Scientist: The target is a TusE/DsrC/DsvC family sulfur relay protein from Thermanaerosceptrum fracticalcis, and the binder is a nanobody. The site is awkward: a mostly helical surface where acidic side chains sit among large hydrophobic ones. A binder has to satisfy the charges without giving up greasy contact. How far can we trust what we say about it?

Colleague: As far as a model goes. The structures and every gain or loss in binding here are computed, and none has been measured at the bench. Whether any of these designs really binds is unknown.

Scientist: Then here are the sequences, numbered straight along each chain, not by an antibody scheme.
Target: MAMARMDREGYLVDWSEWDEEVAQVLARDEGIEHLTEKHWLVISFIRNYYEDFQQIPSLRKICTHTGLNTLEIYRLFPSGPVRGPCRIAGLSSLSGC
Starting nanobody: QVQLVESGGGLVQAGDSLRLSCAASGRISGGVVIGWFRQALGKEREFVAVIVWSNGKTYYTDSVKGRFTISRDNAKNTVYLQMNSLKPEDTAVYYCARGIYLGPEALPRPEGYDYWGQGTQVTVSS

In silico complex, binder last:
């Protein structure tokens, strides 16, 4: 299986090449060795939200739809509660991460 | 808004084949899973098979491995369940379901699926 391309800053170059294995690679680069169900809840919500609205959801929207509070999301994603899962979902700073 | 419509159920003899279809309205994107569950009379809904939309990876419950095949047609937004070598214990209402990907251990759990079809009856007689 060919590996998806990352840019020099570690973002996925082509959104369409994302899959759950790419997400695990991005997660390990973020210091997350294993994506748990709670991780996936956040990541998958962001990805589906972006596909529906072409916008990254706010932290409040993430909390509301996942049922997780802000502290839980901060614990799940060390680089930031929106930026971390946004990158793992295959989005970049150009998408508003 | 997502709607799922199953078709292809019926009454067949043991050893026969059937193909179920699940037509999805609305956009299907990466991070989505679509699968099949079944519920026999008096039993709980049980996982049958699922396809991960992003890369087409499939998973099956053990009792159907080698007999059932889940597949998709991206252009038609349709998922199929090809059921070969049917047995009386396969008799159930078969439901198409859609959810978000929550990791491989969540795939067989119905709680991870938020859209369900109305179901199609499959009856396999001896």
């Amino acid at each position: 299986m060919a590996m998806a391309r990352m840019d020099r800053e570690g973002y996925l170059v082509d959104w369409s090449e994302w899959d759950e294995e790419v997400a695990q690679v991005l997660a390990r680069d973020e210091g997350i060795e294993h994506l748990t169900e709670k991780h996936w809840l956040v990541i998958s919500f962001i990805r589906n939200y972006y596909e529906d609205f072409q916008q990254i959801p706010s932290l409040r929207k993430i909390c509301t739809h996942t049922g997780l509070n802000t502290l839980e999301i901060y614990r799940l994603f060390p680089s930031g509660p929106v930026r971390g899962p946004c990158r793992i979902a295959g989005l970049s700073s150009l998408s508003g991460c | 808004q997502v709607q799922l419509v199953e078709s292809g159920g019926g009454l067949v003899q043991a050893g026969d084949s059937l193909r179920l279809s699940c037509a999805a309205s609305g956009r299907i994107s990466g991070g989505v899973v679509i699968g099949w569950f079944r519920q026999a009379l008096g039993k709980e809904r049980e996982f049958v098979a699922v396809i991960v939309w992003s890369n087409g990876k499939t998973y099956y419950t053990d009792s159907v491995k080698g007999r059932f095949t889940i597949s998709r047609d991206n252009a038609k937004n349709t998922v199929y369940l090809q059921m070969n070598s049917l047995k009386p214990e396969d008799t159930a209402v078969y439901y198409c379901a859609r959810g978000i990907y929550l990791g491989p251990e969540a795939l067989p759990r119905p709680e991870g699926y938020d859209y369900w079809g109305q179901g199609t009856q499959v009856t396999v007689s001896s």

Colleague: In the modelled complex, the nanobody's first loop, CDR1, places Arg27 against the target's Glu51 and Asp52. CDR2 lies near Asp19, Glu20 and Glu21. CDR3 reaches the target's Glu20, Glu37, Trp40, Leu41 and Ser44. This design is the current lead until something is predicted to beat it.

Scientist: Take Y101F first, in CDR3. Tyr101 lies on the target's Glu20 and Trp40, and its backbone hydrogen-bonds to Ser44. Characterise the binding outcome of Y101F.

Colleague: Unchanged binding, by prediction, so the lead keeps Tyr101. Phe101 retains all three contacts. In this model the nanobody's Lys57 also forms a salt bridge with Glu20, and its Tyr59 a hydrogen bond with the same residue. The likely reading is that the aromatic ring matters here and the hydroxyl adds little.

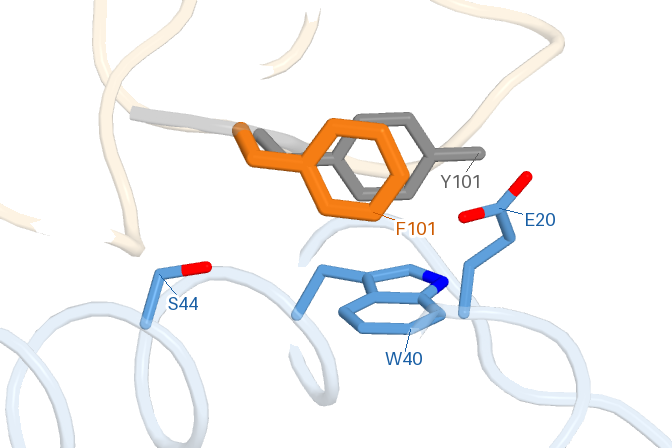
Close-up of Y101F with target residues Glu20, Trp40 and Ser44; the old side chain is gray, the new one orange and the target's residues blue. These views use one predicted model apiece and draw its polar contacts as dashes; the description keeps to bonds found in a majority of the models.

Scientist: Next is a triple mutant, G30L/I100S/Y101N. Gly30 in CDR1 makes a backbone hydrogen bond to the target's Glu51, Ile100 in CDR3 rests on Ser44, and Tyr101 has the contacts we just covered. Could you kindly advise me whether it weakens or strengthens the grip of this binder on the target?

Colleague: It is predicted to weaken it, by a large margin, and the lead stands. The model can't settle on a placement for the nanobody, so there are no new contacts to read. Asn101 gives up the aromatic ring, which may contribute, but three edits came together and none can be blamed alone.

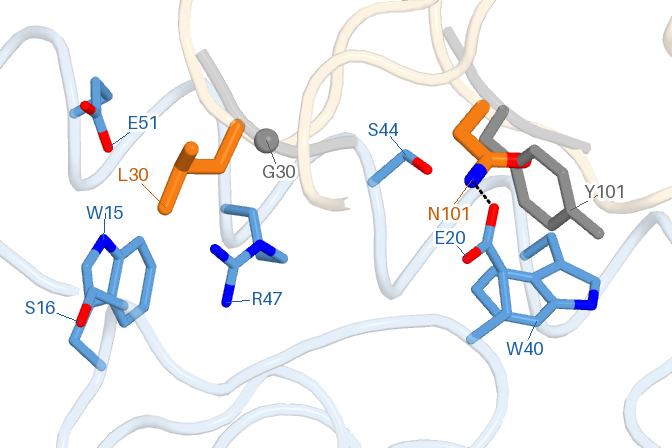
Close-up of Y101N and G30L, with target residues including Glu20, Trp40, Ser44, Arg47 and Glu51.

Scientist: Now K57R/I100R/Y101F. Lys57 in CDR2 has a salt bridge with the target's Glu21, Ile100 sits on Ser44, and Tyr101 covers Glu20 and Trp40. Does this mutant strengthen or weaken the complex with the target?

Colleague: It weakens it, and the predicted loss is large. Again no reliable placement emerges. Y101F was neutral by itself, so suspicion shifts to the other two edits. K57R keeps the positive charge, while I100R swaps a greasy side chain for a charged one. That makes I100R the likelier culprit, though nothing here isolates it.

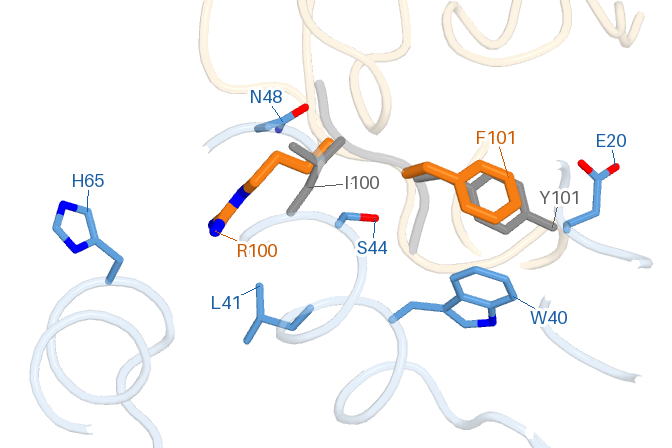
Close-up of Y101F and I100R, with target residues including Glu20, Trp40, Leu41, Ser44 and Asn48.

Scientist: Still from the starting design, then: N55D/I100Y/Y101F. Asn55 in CDR2 hydrogen-bonds to the target's Asp19 and lies against it. Ile100 and Tyr101 are as before. With respect to the target, is this mutant predicted to be an improvement on the current lead?

Colleague: Yes, an improvement, so Asp55, Tyr100 and Phe101 all carry forward. Tyr100 now covers the target's Leu41, Ser44, Phe45 and Asn48, where Ile100 had only Ser44. Phe101 keeps the contacts of Tyr101. Asp55 still lies against Asp19, but with like charges close together, and the Lys57 salt bridge with Glu21 is gone. Elsewhere, the nanobody's Ser29 now touches Asn48 and its Pro104 touches Glu20. The broad aromatic contact of Tyr100 is a plausible source of the gain, but the edits weren't separated.

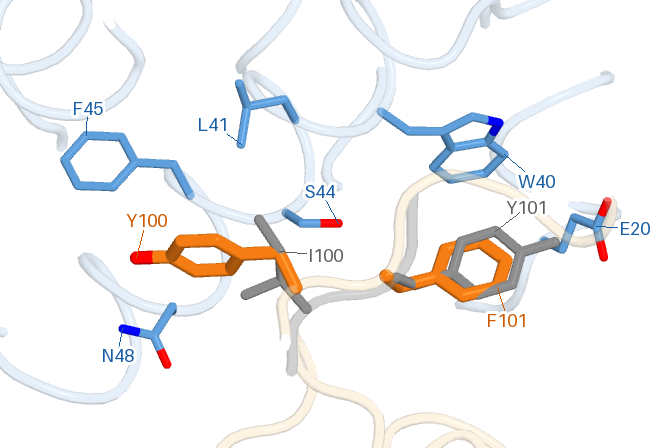
Close-up of I100Y and Y101F, with target residues Glu20, Trp40, Leu41, Ser44, Phe45 and Asn48.

Scientist: On that new lead, R109S. Arg109, late in CDR3, forms a salt bridge with the target's Glu37. Does the binder bind the target better with R109S?

Colleague: No, much worse, according to the prediction, and Arg109 stays. The pose is no longer dependable, so Ser109 has no contacts worth quoting. Serine carries no charge to pair with Glu37, and that probably accounts for much of the loss.

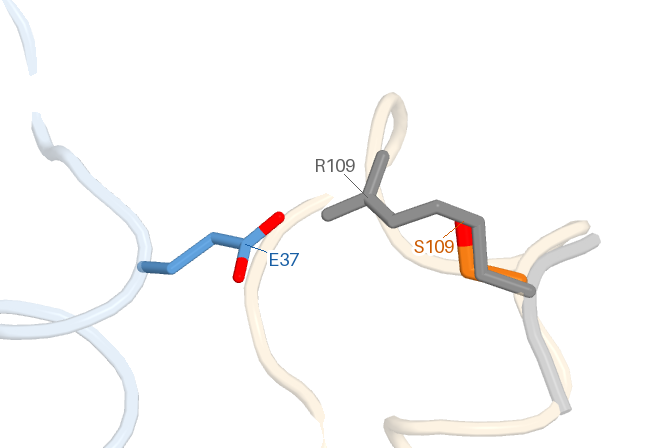
Close-up of R109S with target residue Glu37.

Scientist: F101D returns to the residue lying on the target's Glu20 and Trp40, with its backbone bonded to Ser44. Characterise the binding outcome of F101D.

Colleague: Severely impaired binding is predicted, and the lead keeps Phe101. The modelled complex loses its definition. Asp101 would replace an aromatic ring with a negative charge in a spot that already has Glu20, so the loss is easy to rationalise.

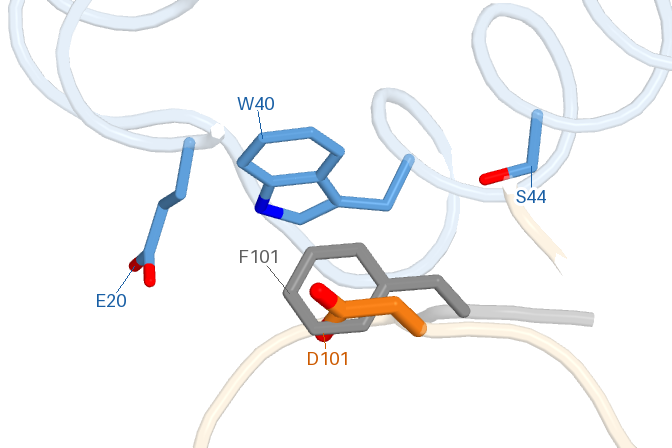
Close-up of F101D, laid onto the earlier design's pose, with target residues Glu20, Trp40 and Ser44.

Scientist: Over to CDR1 and R27H. Arg27 has salt bridges with the target's Glu51 and Asp52, and its side chain also hydrogen-bonds to the backbone of Glu51. Could you advise me whether R27H weakens or strengthens the grip?

Colleague: Weakens it, with a large predicted drop, so Arg27 remains. His27 still touches Glu51 and hydrogen-bonds to it, but both salt bridges are gone. Histidine is mostly uncharged near neutral pH, so it is probably a poor stand-in for arginine beside two acids.

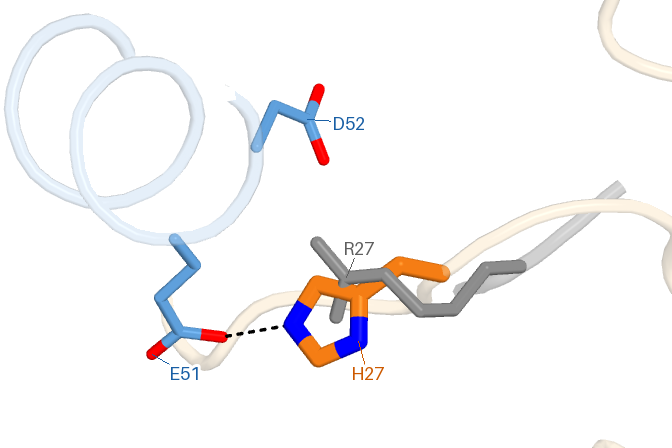
Close-up of R27H with target residues Glu51 and Asp52.

Scientist: V32T is also in CDR1. Val32 makes only slight contact with the target's Asn48. Does V32T strengthen or weaken the complex?

Colleague: It strengthens it, and by a large predicted margin. Thr32 joins the lead. It hydrogen-bonds to Asn48, which valine's side chain cannot do, and that is the likely core of the gain. The surroundings shift too: the nanobody's Gly31 gains a backbone hydrogen bond to Asn48, Ser29 trades its hydrogen bond with Asn48 for one with Asp52, and Leu102 now touches Glu37.

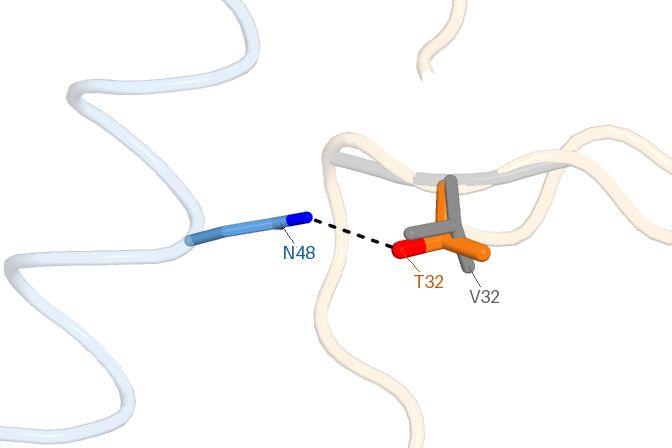
Close-up of V32T with target residue Asn48.

Scientist: P110E sits next to Arg109, but Pro110 itself has no lasting contact with the target. Is the P110E mutant predicted to be an improvement on the current lead?

Colleague: No, roughly equal, so the lead keeps Pro110. Glu110 has no lasting contact with the target either, which fits a position outside the working interface.

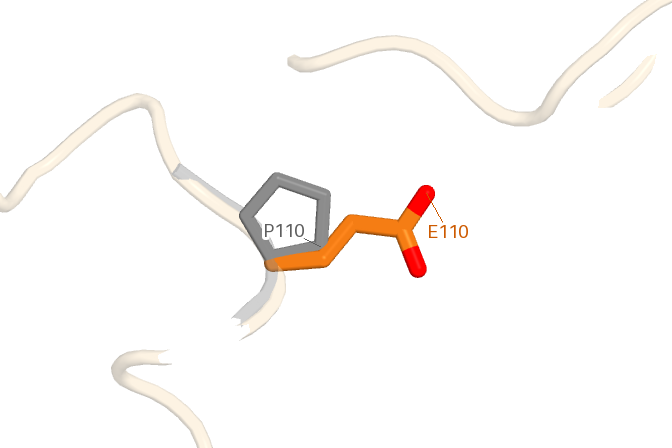
Close-up of P110E, with no target residue near enough to be drawn.

Scientist: Another triple: G31N/F101E/G103M. Gly31 gives the backbone hydrogen bond to the target's Asn48, Phe101 lies on Glu20 and Trp40, and Gly103 just grazes Trp40. Does the binder bind better with these edits?

Colleague: No, far worse in the prediction, and none of them is kept. The interface can't be modelled with any certainty. F101E resembles F101D, which was harmful by itself, so a second acid at 101 probably does damage here too. The shares of G31N and G103M remain unknown.

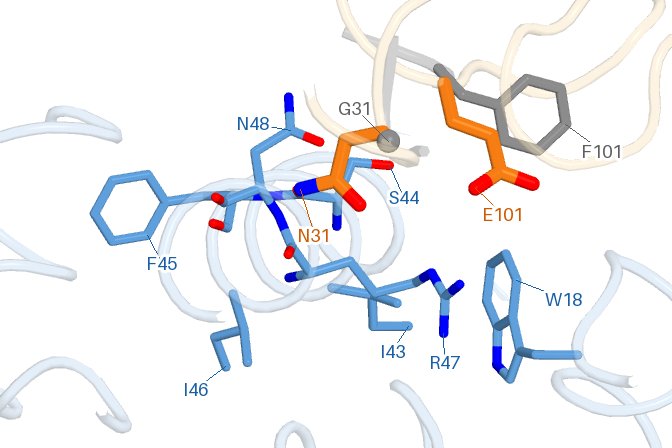
Close-up of F101E and G31N, laid onto the earlier design's pose, with target residues including Trp18, Ser44, Phe45, Arg47 and Asn48.

Scientist: S54L is in CDR2, where Ser54 lies against the target's Trp18. Characterise the binding outcome of S54L.

Colleague: Impaired binding is expected, a plain loss but not a collapse. Ser54 stays. Leu54 still lies against Trp18 and touches Asp19 as well, so the contact list grows while the prediction gets worse. The contacts don't explain that, and it is a useful warning against simply counting greasy contacts.

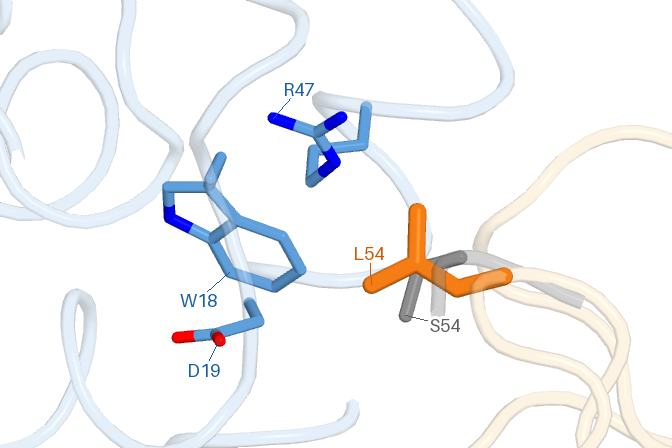
Close-up of S54L with target residues Trp18, Asp19 and Arg47.

Scientist: With L102K, Leu102 in CDR3 starts out touching the target's Glu37 and Leu41. A lysine could in principle pair with Glu37. Does L102K weaken or strengthen the grip?

Colleague: Weakens it, and the predicted loss is large, so Leu102 is retained. No trustworthy pose comes out, and so no pairing with Glu37 can be claimed. Perhaps a charged side chain suits the neighbourhood of Leu41 poorly.

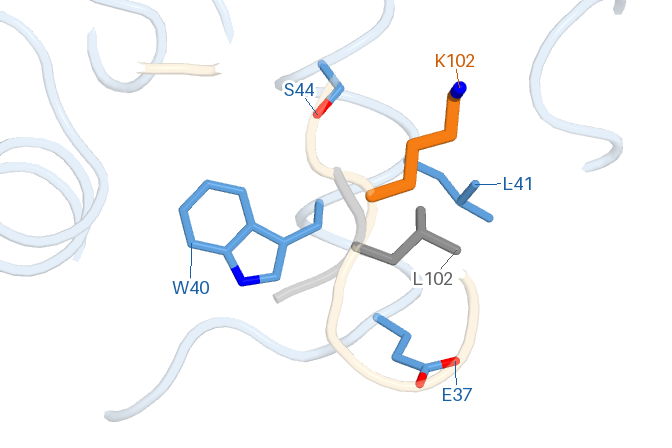
Close-up of L102K with target residues Glu37, Trp40, Leu41 and Ser44.

Scientist: G103S is a small change by comparison. Gly103 has only a glancing contact with the target's Trp40. Does G103S strengthen or weaken the complex?

Colleague: It weakens it, again by a large predicted margin, and Gly103 stays. The binder's position becomes uncertain in the model. So slight a contact doesn't explain so large a loss. Glycine's lack of a side chain may matter here, but that is a guess.

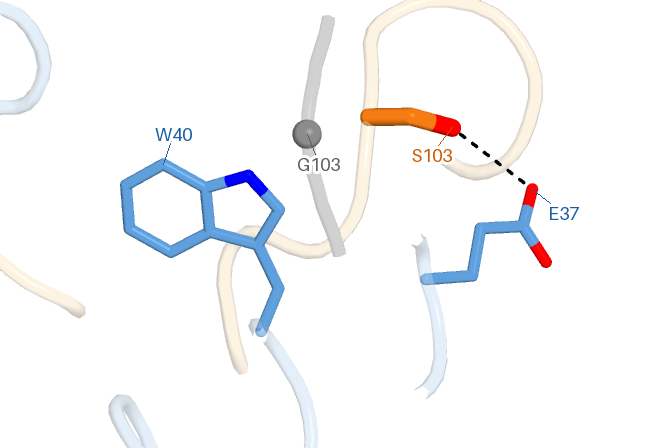
Close-up of G103S with target residues Glu37 and Trp40.

Scientist: Back to Arg27, this time with R27A. The arginine still has its salt bridges with the target's Glu51 and Asp52 and its bond to the Glu51 backbone. Is the R27A mutant predicted to be an improvement on the current lead?

Colleague: No, a step backward, and Arg27 holds its place. Ala27 has no steady contact with the target, and the nanobody's Leu102 also loses its touch on Glu37. Losing the positive charge beside two acids is the likely cause, as with R27H. The contacts don't tell us why histidine came out with the heavier loss.

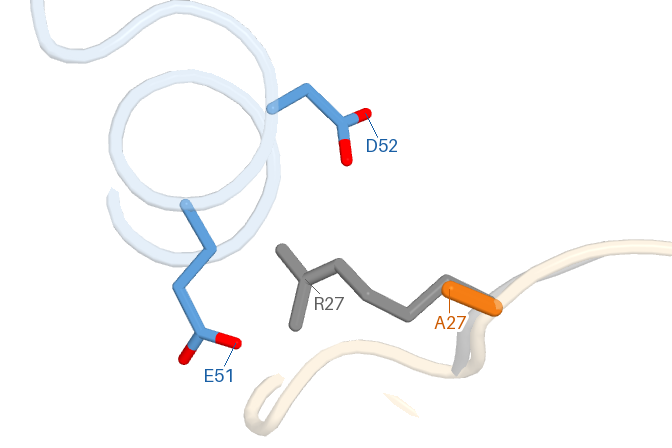
Close-up of R27A with target residues Glu51 and Asp52.

Scientist: G30A adds a single methyl group in CDR1. Gly30 contributes a backbone hydrogen bond to the target's Glu51. Does the binder bind better with G30A?

Colleague: No, much worse, as modelled, so the lead keeps Gly30. Ala30 retains the backbone hydrogen bond to Glu51, so the listed contacts offer no explanation for the drop.

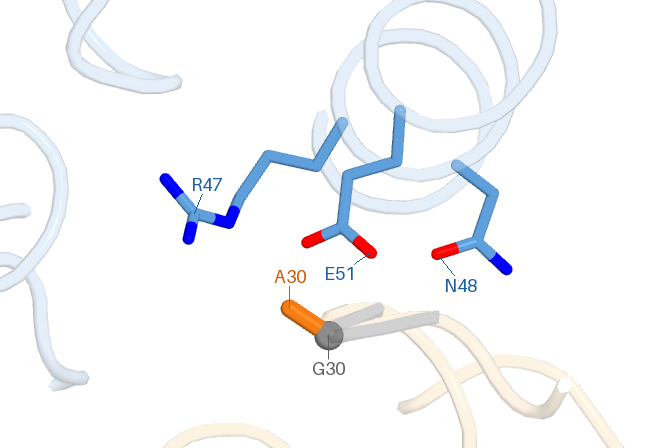
Close-up of G30A with target residues Arg47, Asn48 and Glu51.

Scientist: And G30S at the same position, starting from the same glycine and the same backbone bond to Glu51? Characterise the binding outcome.

Colleague: Improved binding is predicted, and Ser30 enters the lead. The backbone hydrogen bond to Glu51 stays, and the serine side chain adds hydrogen bonds to the target's Arg47 and Glu51. Leu102 loses its contact with Glu37 along the way. The hydroxyl probably makes the difference, since alanine is similar in size but has no polar group to offer.

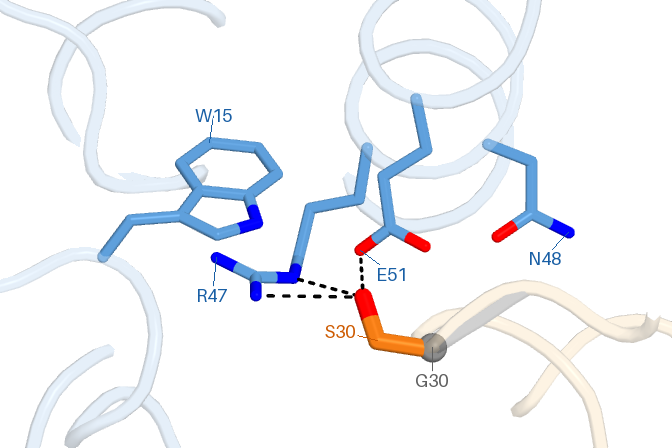
Close-up of G30S with target residues Trp15, Arg47, Asn48 and Glu51.

Scientist: From that lead, S29T/S30I/L102V. Ser29 touches the target's Asn48 and Glu51 and hydrogen-bonds to Asp52, Ser30 has the bonds you just described, and Leu102 rests on Leu41. Could you advise me whether this mutant weakens or strengthens the grip?

Colleague: It weakens it, with a large predicted loss, and all three edits are dropped. The model gives no firm interface. S30I removes the hydroxyl that bonded to Arg47 and Glu51, which may well hurt, but S29T and L102V changed at the same time.

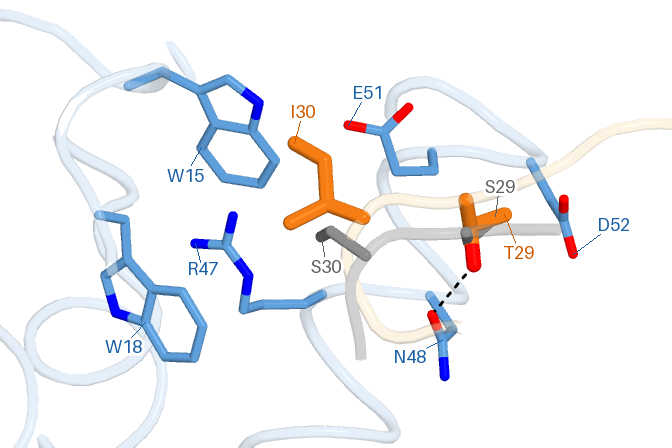
Close-up of S30I and S29T, with target residues including Arg47, Asn48, Glu51 and Asp52.

Scientist: Then G31T/Y100S/P104T. Gly31 has its backbone bond to the target's Asn48, Tyr100 covers Leu41, Ser44, Phe45 and Asn48, and Pro104 touches Glu20. Does this mutant strengthen or weaken the complex?

Colleague: It weakens it, and heavily, in the prediction. The lead is unchanged. Once more the placement is too uncertain to read contacts from. Y100S gives up a large aromatic surface, a reasonable suspect, though the other two edits may share the blame.

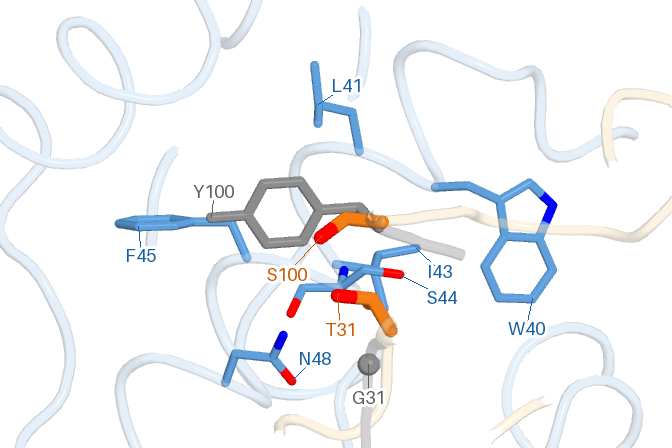
Close-up of Y100S and G31T, laid onto the earlier design's pose, with target residues including Trp40, Leu41, Ser44, Phe45 and Asn48.

Scientist: So which design comes out best overall?

Colleague: The lead that took on G30S. It differs from the start by G30S/V32T/N55D/I100Y/Y101F, is predicted to bind far better than the starting design, and has a confidently modelled interface.
Best design: QVQLVESGGGLVQAGDSLRLSCAASGRISSGTVIGWFRQALGKEREFVAVIVWSDGKTYYTDSVKGRFTISRDNAKNTVYLQMNSLKPEDTAVYYCARGYFLGPEALPRPEGYDYWGQGTQVTVSS

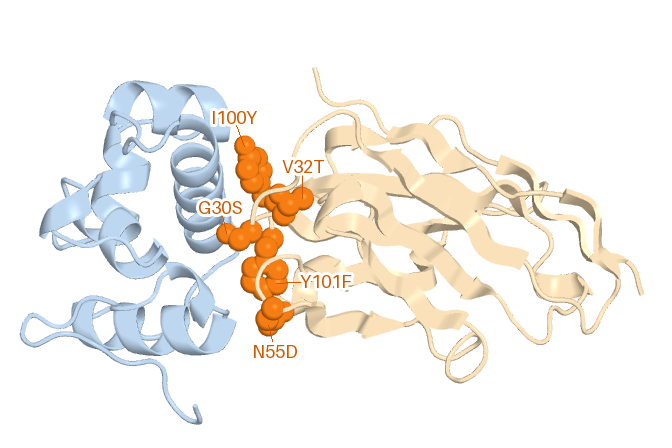
The whole final complex, with the target pale blue, the binder pale orange and the side chains that differ from the start as orange spheres.

Scientist: What does this target want from a binder, then?

Colleague: The predictions favor positive charge at two anchor points. Arg27 faces the target's Glu51 and Asp52, and neither histidine nor alanine replaces it. Arg109 faces Glu37, and serine there is costly.

Between those anchors, CDR3 needs hydrophobic side chains. Position 101 wants an aromatic ring over Trp40 and Glu20: tyrosine and phenylalanine rank alike, while aspartate fails. Tyr100 suits the patch around Leu41 and Phe45, though its benefit was never isolated. Leucine is favored at 102 over lysine, and valine there was tried only alongside other edits.

CDR1 rewards small polar side chains near the target's Arg47, Asn48 and Glu51. Thr32 is favored over valine, and Ser30 over glycine, with alanine well behind both.

Scientist: And what should a designer avoid?

Colleague: Acids at 101, the loss of either arginine, and any casual change to Gly103, where even serine is predicted to be damaging. Extra bulk isn't automatically useful, since leucine at 54 gains a contact and still ranks lower than serine. Position 110 looks tolerant, at least of glutamate. Asp55 deserves caution: it arrived with two other edits and sits near the like-charged Asp19, so its presence in the best design doesn't show that it helps.